The target was a DUF1877 family protein from Clostridium, or possibly one domain of it.

Target sequence: MNFYIGNSIEQLNVDDKNVELDDEMMEYLYSIKEKIPFVAFFTIDPYSDMVVEKNEISDIISMCDYVVKKQRLNDYDESEDIILAIRELNSLCQNALKQSKKIIVIGD

Starting nanobody, numbered sequentially along the chain: QVQLQESGGGLVQAGGSLRLSCAASGNPFGINYMGWYRQAPGKEREFVAAIRKNGRTNYADSVKGRFTISRDNAKNTVYLQMNSLKPEDTAVYYCASRRTLYWGQGTQVTVSS

The two are predicted to dock like this:
Amino acid sequence: MNFYIGNSIEQLNVDDKNVELDDEMMEYLYSIKEKIPFVAFFTIDPYSDMVVEKNEISDIISMCDYVVKKQRLNDYDESEDIILAIRELNSLCQNALKQSKKIIVIGD
Amino acid sequence: QVQLQESGGGLVQAGGSLRLSCAASGNPFGINYMGWYRQAPGKEREFVAAIRKNGRTNYADSVKGRFTISRDNAKNTVYLQMNSLKPEDTAVYYCASRRTLYWGQGTQVTVSS
């Protein structure tokens, strides 16, 4: 699924900057979901399109920060691609808040 | 609200090559995740290959190293380059988007020995 900065799907361009999470990345996050105290990300249906409101964006940023810190502290043998994608999602979400915009999720 | 049109199927000798095309129209975000499936007579439809917007690909083990999926975002088109074809590759090939939500009509690929 693909994450874009924007207020509606109709305002997006296909070439806009986005973060993509693939099946491997989603499987990882769901495998540790019970350990993550931030729930907004897990309410996203990866097979549908939706809008993430500004208050939920802050919760997703907190999830991204938590996962990156856990990887550092526990010496996880996770793919560098997964952690890089989580950092890119965090940056996209912070940029959306700076622009006073929402996140648009395009499902698989 | 994605329409998919396959082309490029045909008859080819074993060891030969074909290139399938899948042209998409309608919602431009509906092609962020595109795939190829195939169905041989009397068998279930099976996954062949998929490509994501970021260019990441996934292949069925039976086609790895022989088939290459690619995309041209300017043309809203996904390709399947099929090399070293075998009689076992004989099937109707379907393009799909949104995993399996939208399907094309299919294109026949026949590989003769």
């Amino acid at each position: 699924m693909n994450f874009y900065i924007g207020n509606s799907i109709e305002q997006l361009n296909v070439d806009d900057k986005n973060v993509e999470l693939d099946d491997e990345m989603m499987e990882y996050l769901y495998s540790i979901k019970e350990k993550i105290p931030f729930v907004a990300f897990f309410t996203i249906d990866p097979y549908s399109d939706m809008v993430v409101e500004k208050n939920e964006i802050s919760d997703i940023i907190s999830m991204c920060d938590y996962v990156v810190k856990k990887q550092r502290l526990n010496d996880y043998d996770e793919s560098e691609d997964i952690i890089l994608a989580i950092r890119e999602l965090n940056s996209l979400c912070q940029n959306a808040l700076k622009q006073s915009k929402k996140i648009i999720v395009i499902g698989d | 609200q994605v329409q998919l049109q396959e082309s490029g199927g045909g008859l080819v000798q074993a060891g030969g090559s074909l290139r399938l095309s899948c042209a998409a129209s309608g919602n431009p975000f509906g092609i962020n995740y595109m795939g190829w499936y195939r169905q041989a007579p009397g068998k279930e439809r099976e996954f062949v290959a998929a490509i994501r917007k970021n260019g990441r690909t996934n292949y069925a083990d039976s086609v790895k190293g022989r088939f290459t999926i690619s995309r041209d975002n300017a043309k809203n088109t996904v390709y399947l380059q099929m090399n070293s074809l075998k009689p076992e590759d004989t099937a109707v090939y379907y393009c799909a988007s949104r995993r399996t939500l939208y399907w094309g009509q299919g294109t026949q690929v026949t590989v003769s020995s």

All structures and changes in binding described here came from computation, not experiment.

The N32L mutation, in CDR1 of the nanobody, was expected to enhance affinity. N32 had formed a hydrogen bond with target N2. The leucine gave up that bond but packed against N2, V14 and I106, which suggested that nonpolar contact was worth more here than the polar interaction. In CDR2, the binder's K53 also traded a hydrogen bond to the backbone of target V14 for a salt bridge with D15. This mutant became the parent.

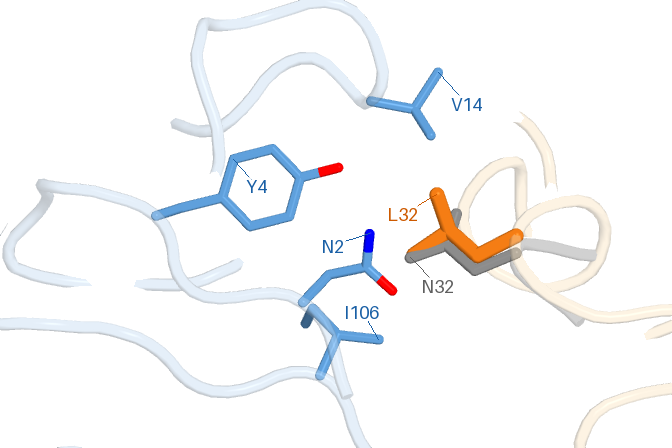
N32L beside target N2, Y4, V14 and I106, with the old side chain in gray, the new one in orange and target residues in blue. In every panel, a dashed line is a polar contact in that particular model; the text follows the consensus of the predictions, so the two can differ.

Replacing the new leucine with arginine, L32R, was expected to reduce affinity greatly. No reliable model of the complex emerged. A long, charged side chain was probably ill suited to the spot where leucine had lain against target V14 and I106. The parent kept L32.

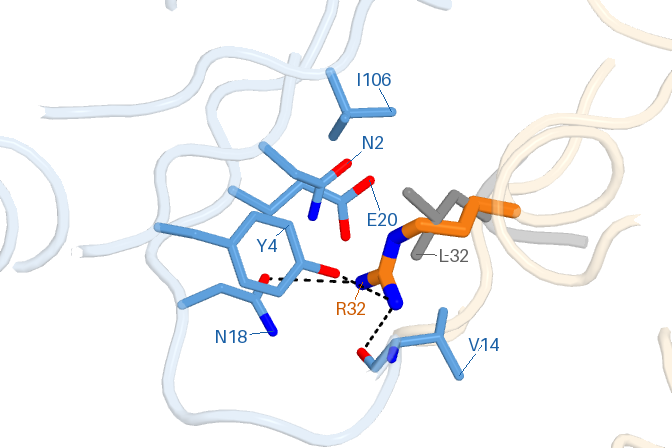
L32R with target N2, Y4, V14, N18, E20 and I106.

For F29K, also in CDR1, a large reduction in affinity was predicted. The parent's phenylalanine rested on a mostly hydrophobic patch formed by target Y4, I9, L12, N13, V14 and I106. The mutant could not be placed on the target with any certainty, perhaps because lysine both removed the ring and brought a charge that would be costly to shield from water.

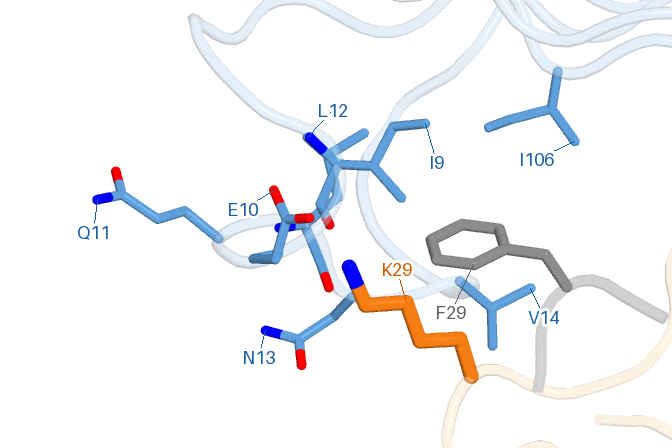
F29K, laid onto the parent's pose, with target I9, E10, Q11, L12, N13, V14 and I106.

N54V, in CDR2, was expected to leave affinity about the same. The asparagine had lain against target E20 and hydrogen-bonded to it, whereas valine only grazed it. Meanwhile the binder's R56 gained a salt bridge with E20 and lost one with D81. Either the hydrogen bond contributed little or this rearrangement made up for it. The mutation was not carried forward.

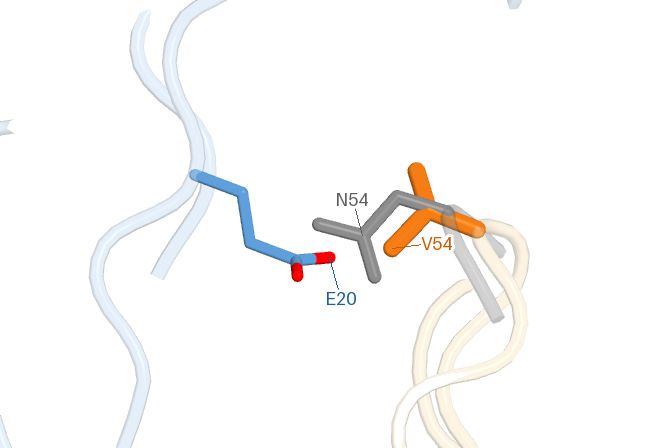
N54V beside target E20.

The F29R mutant was expected to have much lower affinity than the parent. Its binding mode was left uncertain. Although arginine ends in a flat group that can stack on other side chains, that group is charged and strongly hydrated, and it was apparently no substitute for a phenyl ring among target Y4, L12 and I106.

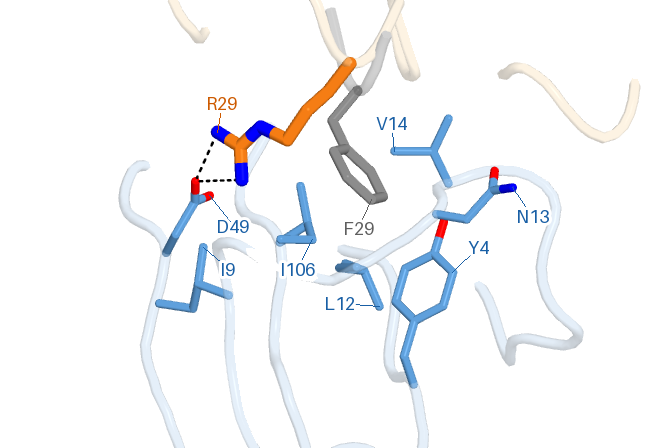
F29R with target Y4, I9, L12, N13, V14, D49 and I106.

R52H, in CDR2, was expected to reduce affinity sharply. The parent's arginine sat in an acidic region of the target, packing against E20 and D22 and forming salt bridges with E20, D23 and D108. Histidine is shorter and mostly uncharged at neutral pH, so it probably could not link these carboxylates. The mutant gave no dependable bound structure.

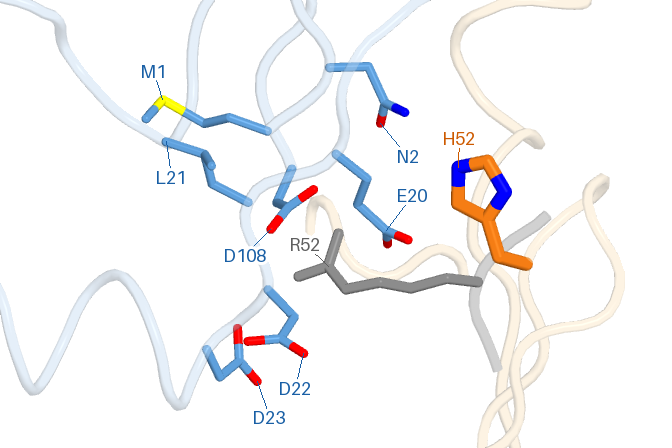
R52H with target M1, N2, E20, L21, D22, D23 and D108.

Adding a hydroxyl to the CDR1 phenylalanine, through F29Y, brought a steep fall in expected affinity. Even with the ring preserved, the complex could not be modelled convincingly. The target patch running from Y4 to I106 may have lacked room for the extra oxygen, or a partner to hydrogen-bond with it. Aromatic character alone was evidently not enough.

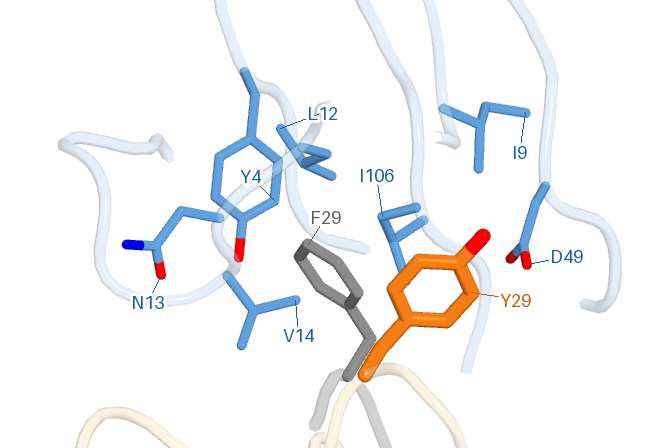
F29Y with target Y4, I9, L12, N13, V14, D49 and I106.

With R52F, affinity was expected to drop substantially. No trustworthy pose was found. Phenylalanine offered bulk and a flat face, but it had neither the charge nor the hydrogen-bond donors with which arginine had engaged target E20, D23 and D108. Size therefore seemed unable to replace the electrostatic match.

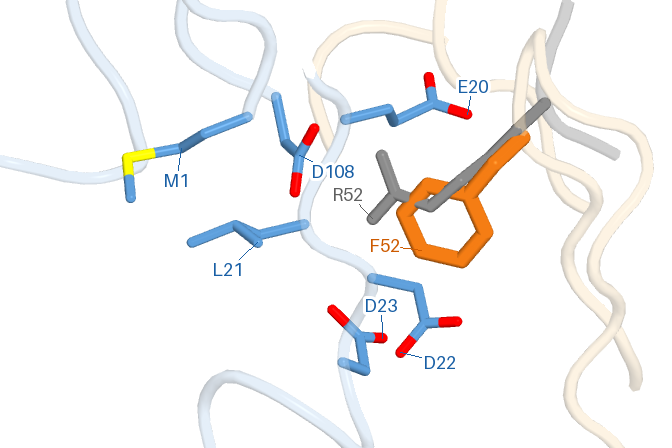
R52F with target M1, E20, L21, D22, D23 and D108.

The L32P mutation was predicted to reduce affinity severely. The mutant's position on the target remained unresolved. Proline is nonpolar, but it lacks the reach that had brought leucine to target N2, V14 and I106. It also restricts the backbone and removes an amide hydrogen, so it may have distorted CDR1 near F29.

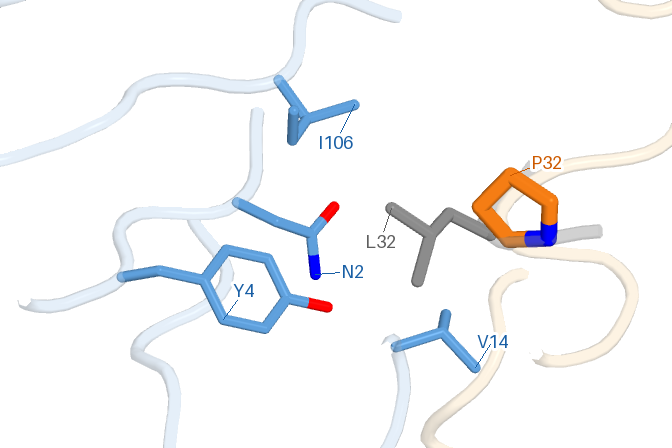
L32P, laid onto the parent's pose, with target N2, Y4, V14 and I106.

Exchanging one basic residue for another in CDR2, K53R, was expected to enhance affinity. Both side chains packed against target V14 and formed a salt bridge with D15, so the contacts did not account for the difference. Arginine's broader guanidinium group may have paired better with the carboxylate or covered more of the valine. This mutant, carrying N32L and K53R, became the parent.

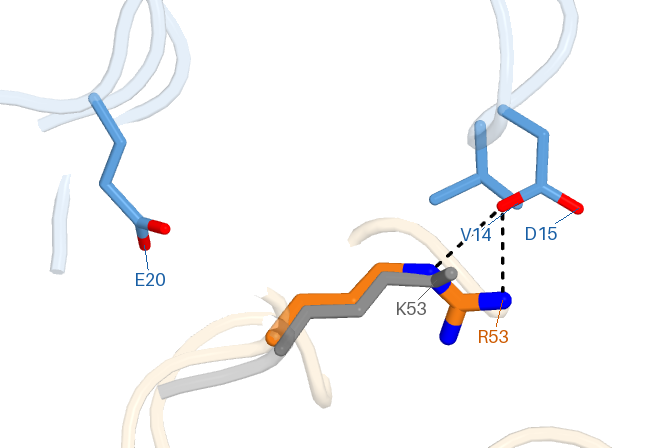
K53R with target V14, D15 and E20.

F29D was expected to cause a major loss of affinity. The model did not settle on a credible complex. Aspartate is too short to cover the surface that phenylalanine had occupied around target I9, L12 and V14, and its negative charge was probably unwelcome both on this hydrophobic patch and near the acidic residues elsewhere in the site.

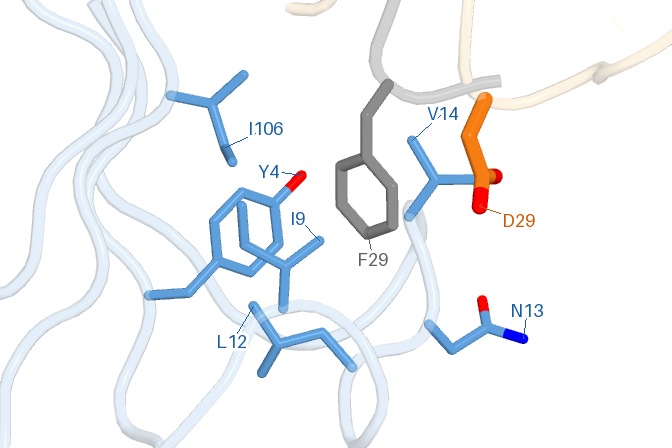
F29D, laid onto the parent's pose, with target Y4, I9, L12, N13, V14 and I106.

Expected affinity fell far below that of the parent with R52N. Here a bound structure could be examined. The asparagine packed against target E20 and hydrogen-bonded to it, but the salt bridges from this position and the contact with D22 were gone. Elsewhere, binder F29 lost its packing with target I9, binder Y33 its packing with D108, and binder R99 its salt bridge with D23. These wider losses suggested that R52 also helped to seat the other loops.

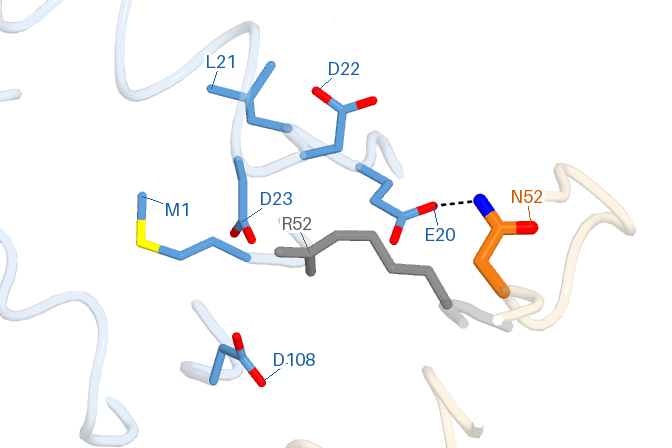
R52N with target M1, E20, L21, D22, D23 and D108.

No appreciable change in affinity was expected from N58G, in CDR2. The asparagine had only brushed target D23, and glycine made no persistent contact with the target. Position 58 appeared to lie at the margin of the interface, where losing a side chain cost little. The parent retained N58.

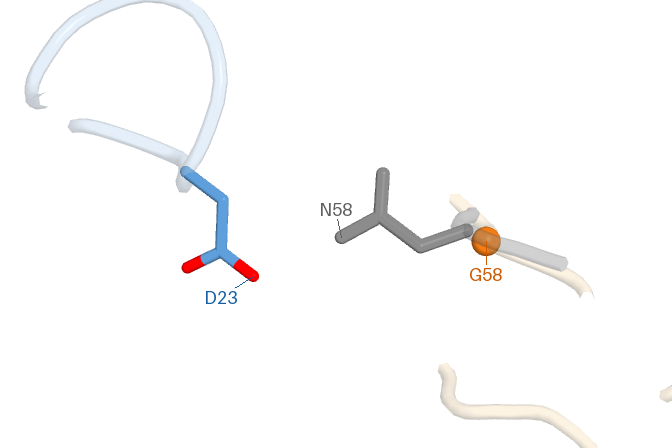
N58G beside target D23.

The charge reversal R98E, in CDR3, was expected to reduce affinity. The arginine had formed a salt bridge with target D49, hydrogen-bonded to the backbone of G107 and packed against D108. Glutamate kept only a faint contact with D108 and was presumably repelled by the aspartates. The binder's R99 shifted its salt bridge from target D23 to D49 and packed against I106, while binder R56 met target M25, and these new contacts may have softened the loss. However, binder F29 no longer packed against target I9, and binder N54 lost a hydrogen bond to E20.

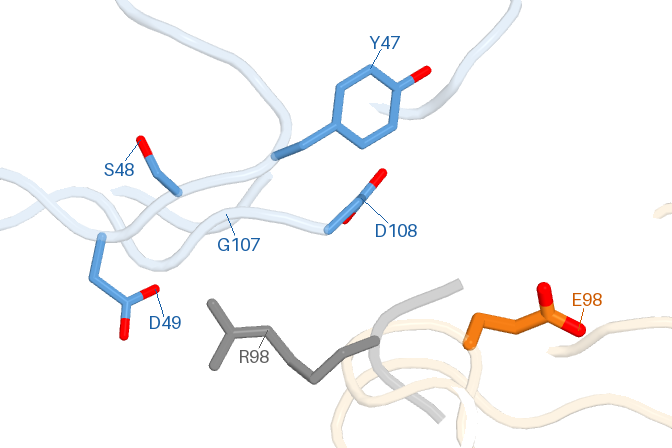
R98E with target Y47, S48, D49, G107 and D108.

F29M lowered the expected affinity. The methionine still packed against target Y4, L12, V14 and I106, but no longer against I9 or N13. The loss was milder than with the earlier replacements at this position, probably because methionine added no charge or hydroxyl. Its narrow, flexible chain nevertheless seemed to fill the patch less completely than the ring.

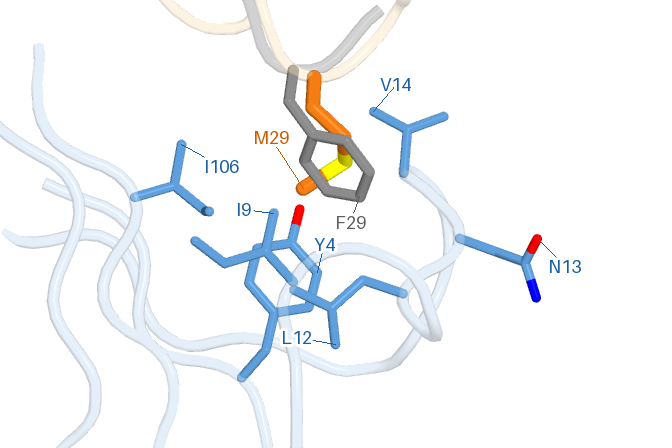
F29M with target Y4, I9, L12, N13, V14 and I106.

For the R52V mutant, a marked reduction in affinity was expected. Valine retained packing against target E20 but did not reach D22 and could form none of the arginine's salt bridges. The binder's Y33 again lost its packing with target D108. Aromatic, polar and aliphatic replacements had now all fared poorly, pointing to a need for length together with positive charge.

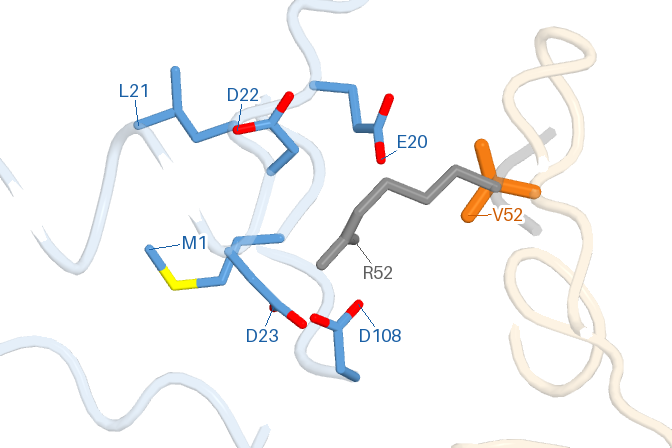
R52V with target M1, E20, L21, D22, D23 and D108.

Shortening residue 29 to serine, F29S, was expected to reduce affinity drastically. The mutant had no well-defined binding mode. A small polar side chain would leave most of the hydrophobic surface of target Y4, I9, L12 and I106 uncovered. Since serine is neutral, the result suggested that losing the ring's packing was damaging even when no charge was introduced.

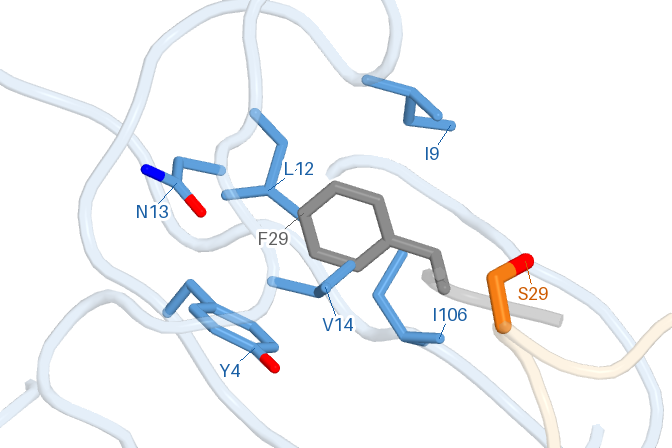
F29S with target Y4, I9, L12, N13, V14 and I106.

R99S, in CDR3, left the expected affinity essentially unchanged. The arginine had formed salt bridges with target D23 and D108 and packed against Y47 and D108. Serine kept the contact with Y47 and made a hydrogen bond to the backbone of D108. The lost salt bridges may have been dispensable because the binder's R52 paired with the same aspartates. The parent kept R99.

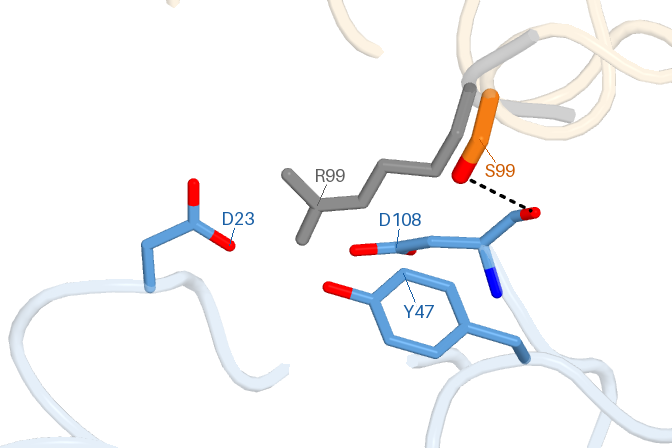
R99S with target D23, Y47 and D108.

Together, Y33W in CDR1 and N54S in CDR2 were expected to enhance affinity greatly. Tryptophan packed against target D108, as tyrosine had done. Serine retained a hydrogen bond to target E20 but lost the asparagine's packing and backbone hydrogen bond with that residue, and the binder's R52 lost its salt bridge with E20. These contacts did not explain the gain. The larger indole may have covered D108 better, or the smaller serine may have eased the fit beside E20, but neither mutation was tried alone and neither could be given the credit. Both were kept.

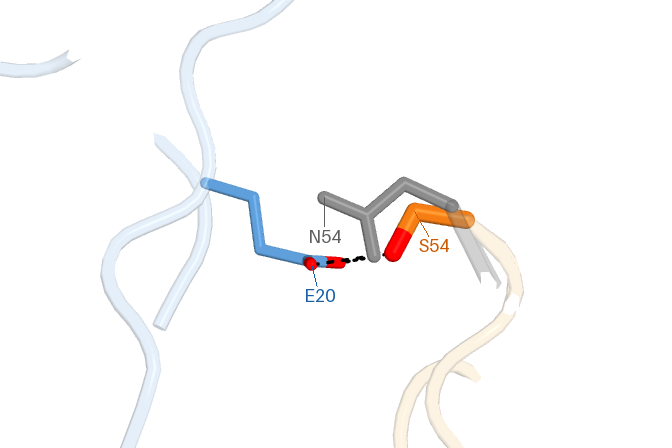
N54S beside target E20.

This mutant was the best design overall. It carried N32L, Y33W, K53R and N54S, its interface was modelled with confidence, and its expected affinity was much higher than that of the starting nanobody.

Final nanobody: QVQLQESGGGLVQAGGSLRLSCAASGNPFGILWMGWYRQAPGKEREFVAAIRRSGRTNYADSVKGRFTISRDNAKNTVYLQMNSLKPEDTAVYYCASRRTLYWGQGTQVTVSS

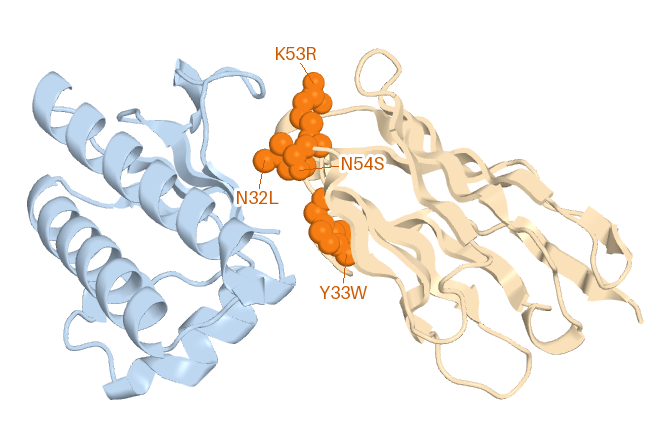
The whole final complex, with the target in pale blue, the binder in pale orange and the side chains that differ from the start as orange spheres.

The predictions favored a binder that covered the target's hydrophobic patch with CDR1 and met its acidic residues with arginines from CDR2 and CDR3. On the patch, binder position 29 called for phenylalanine against target Y4, I9, L12, N13, V14 and I106. Methionine was an inferior substitute, and charged residues, serine and even tyrosine were strongly disfavored. Leucine was preferred at binder position 32, against target N2, V14 and I106, where arginine and proline were to be avoided.

On the acidic surface, the models most strongly favored arginine at binder position 52, bridging target D23 and D108, and every shorter, uncharged replacement carried a heavy penalty. They also preferred arginine to glutamate at position 98, facing target D49, and to lysine at position 53, facing target V14 and D15. Binder W33 against target D108 and binder S54 beside target E20 were favored as a pair. There was more latitude at binder positions 54, 58 and 99, where valine, glycine and serine, respectively, made little difference to predicted affinity, even though the serine gave up salt bridges.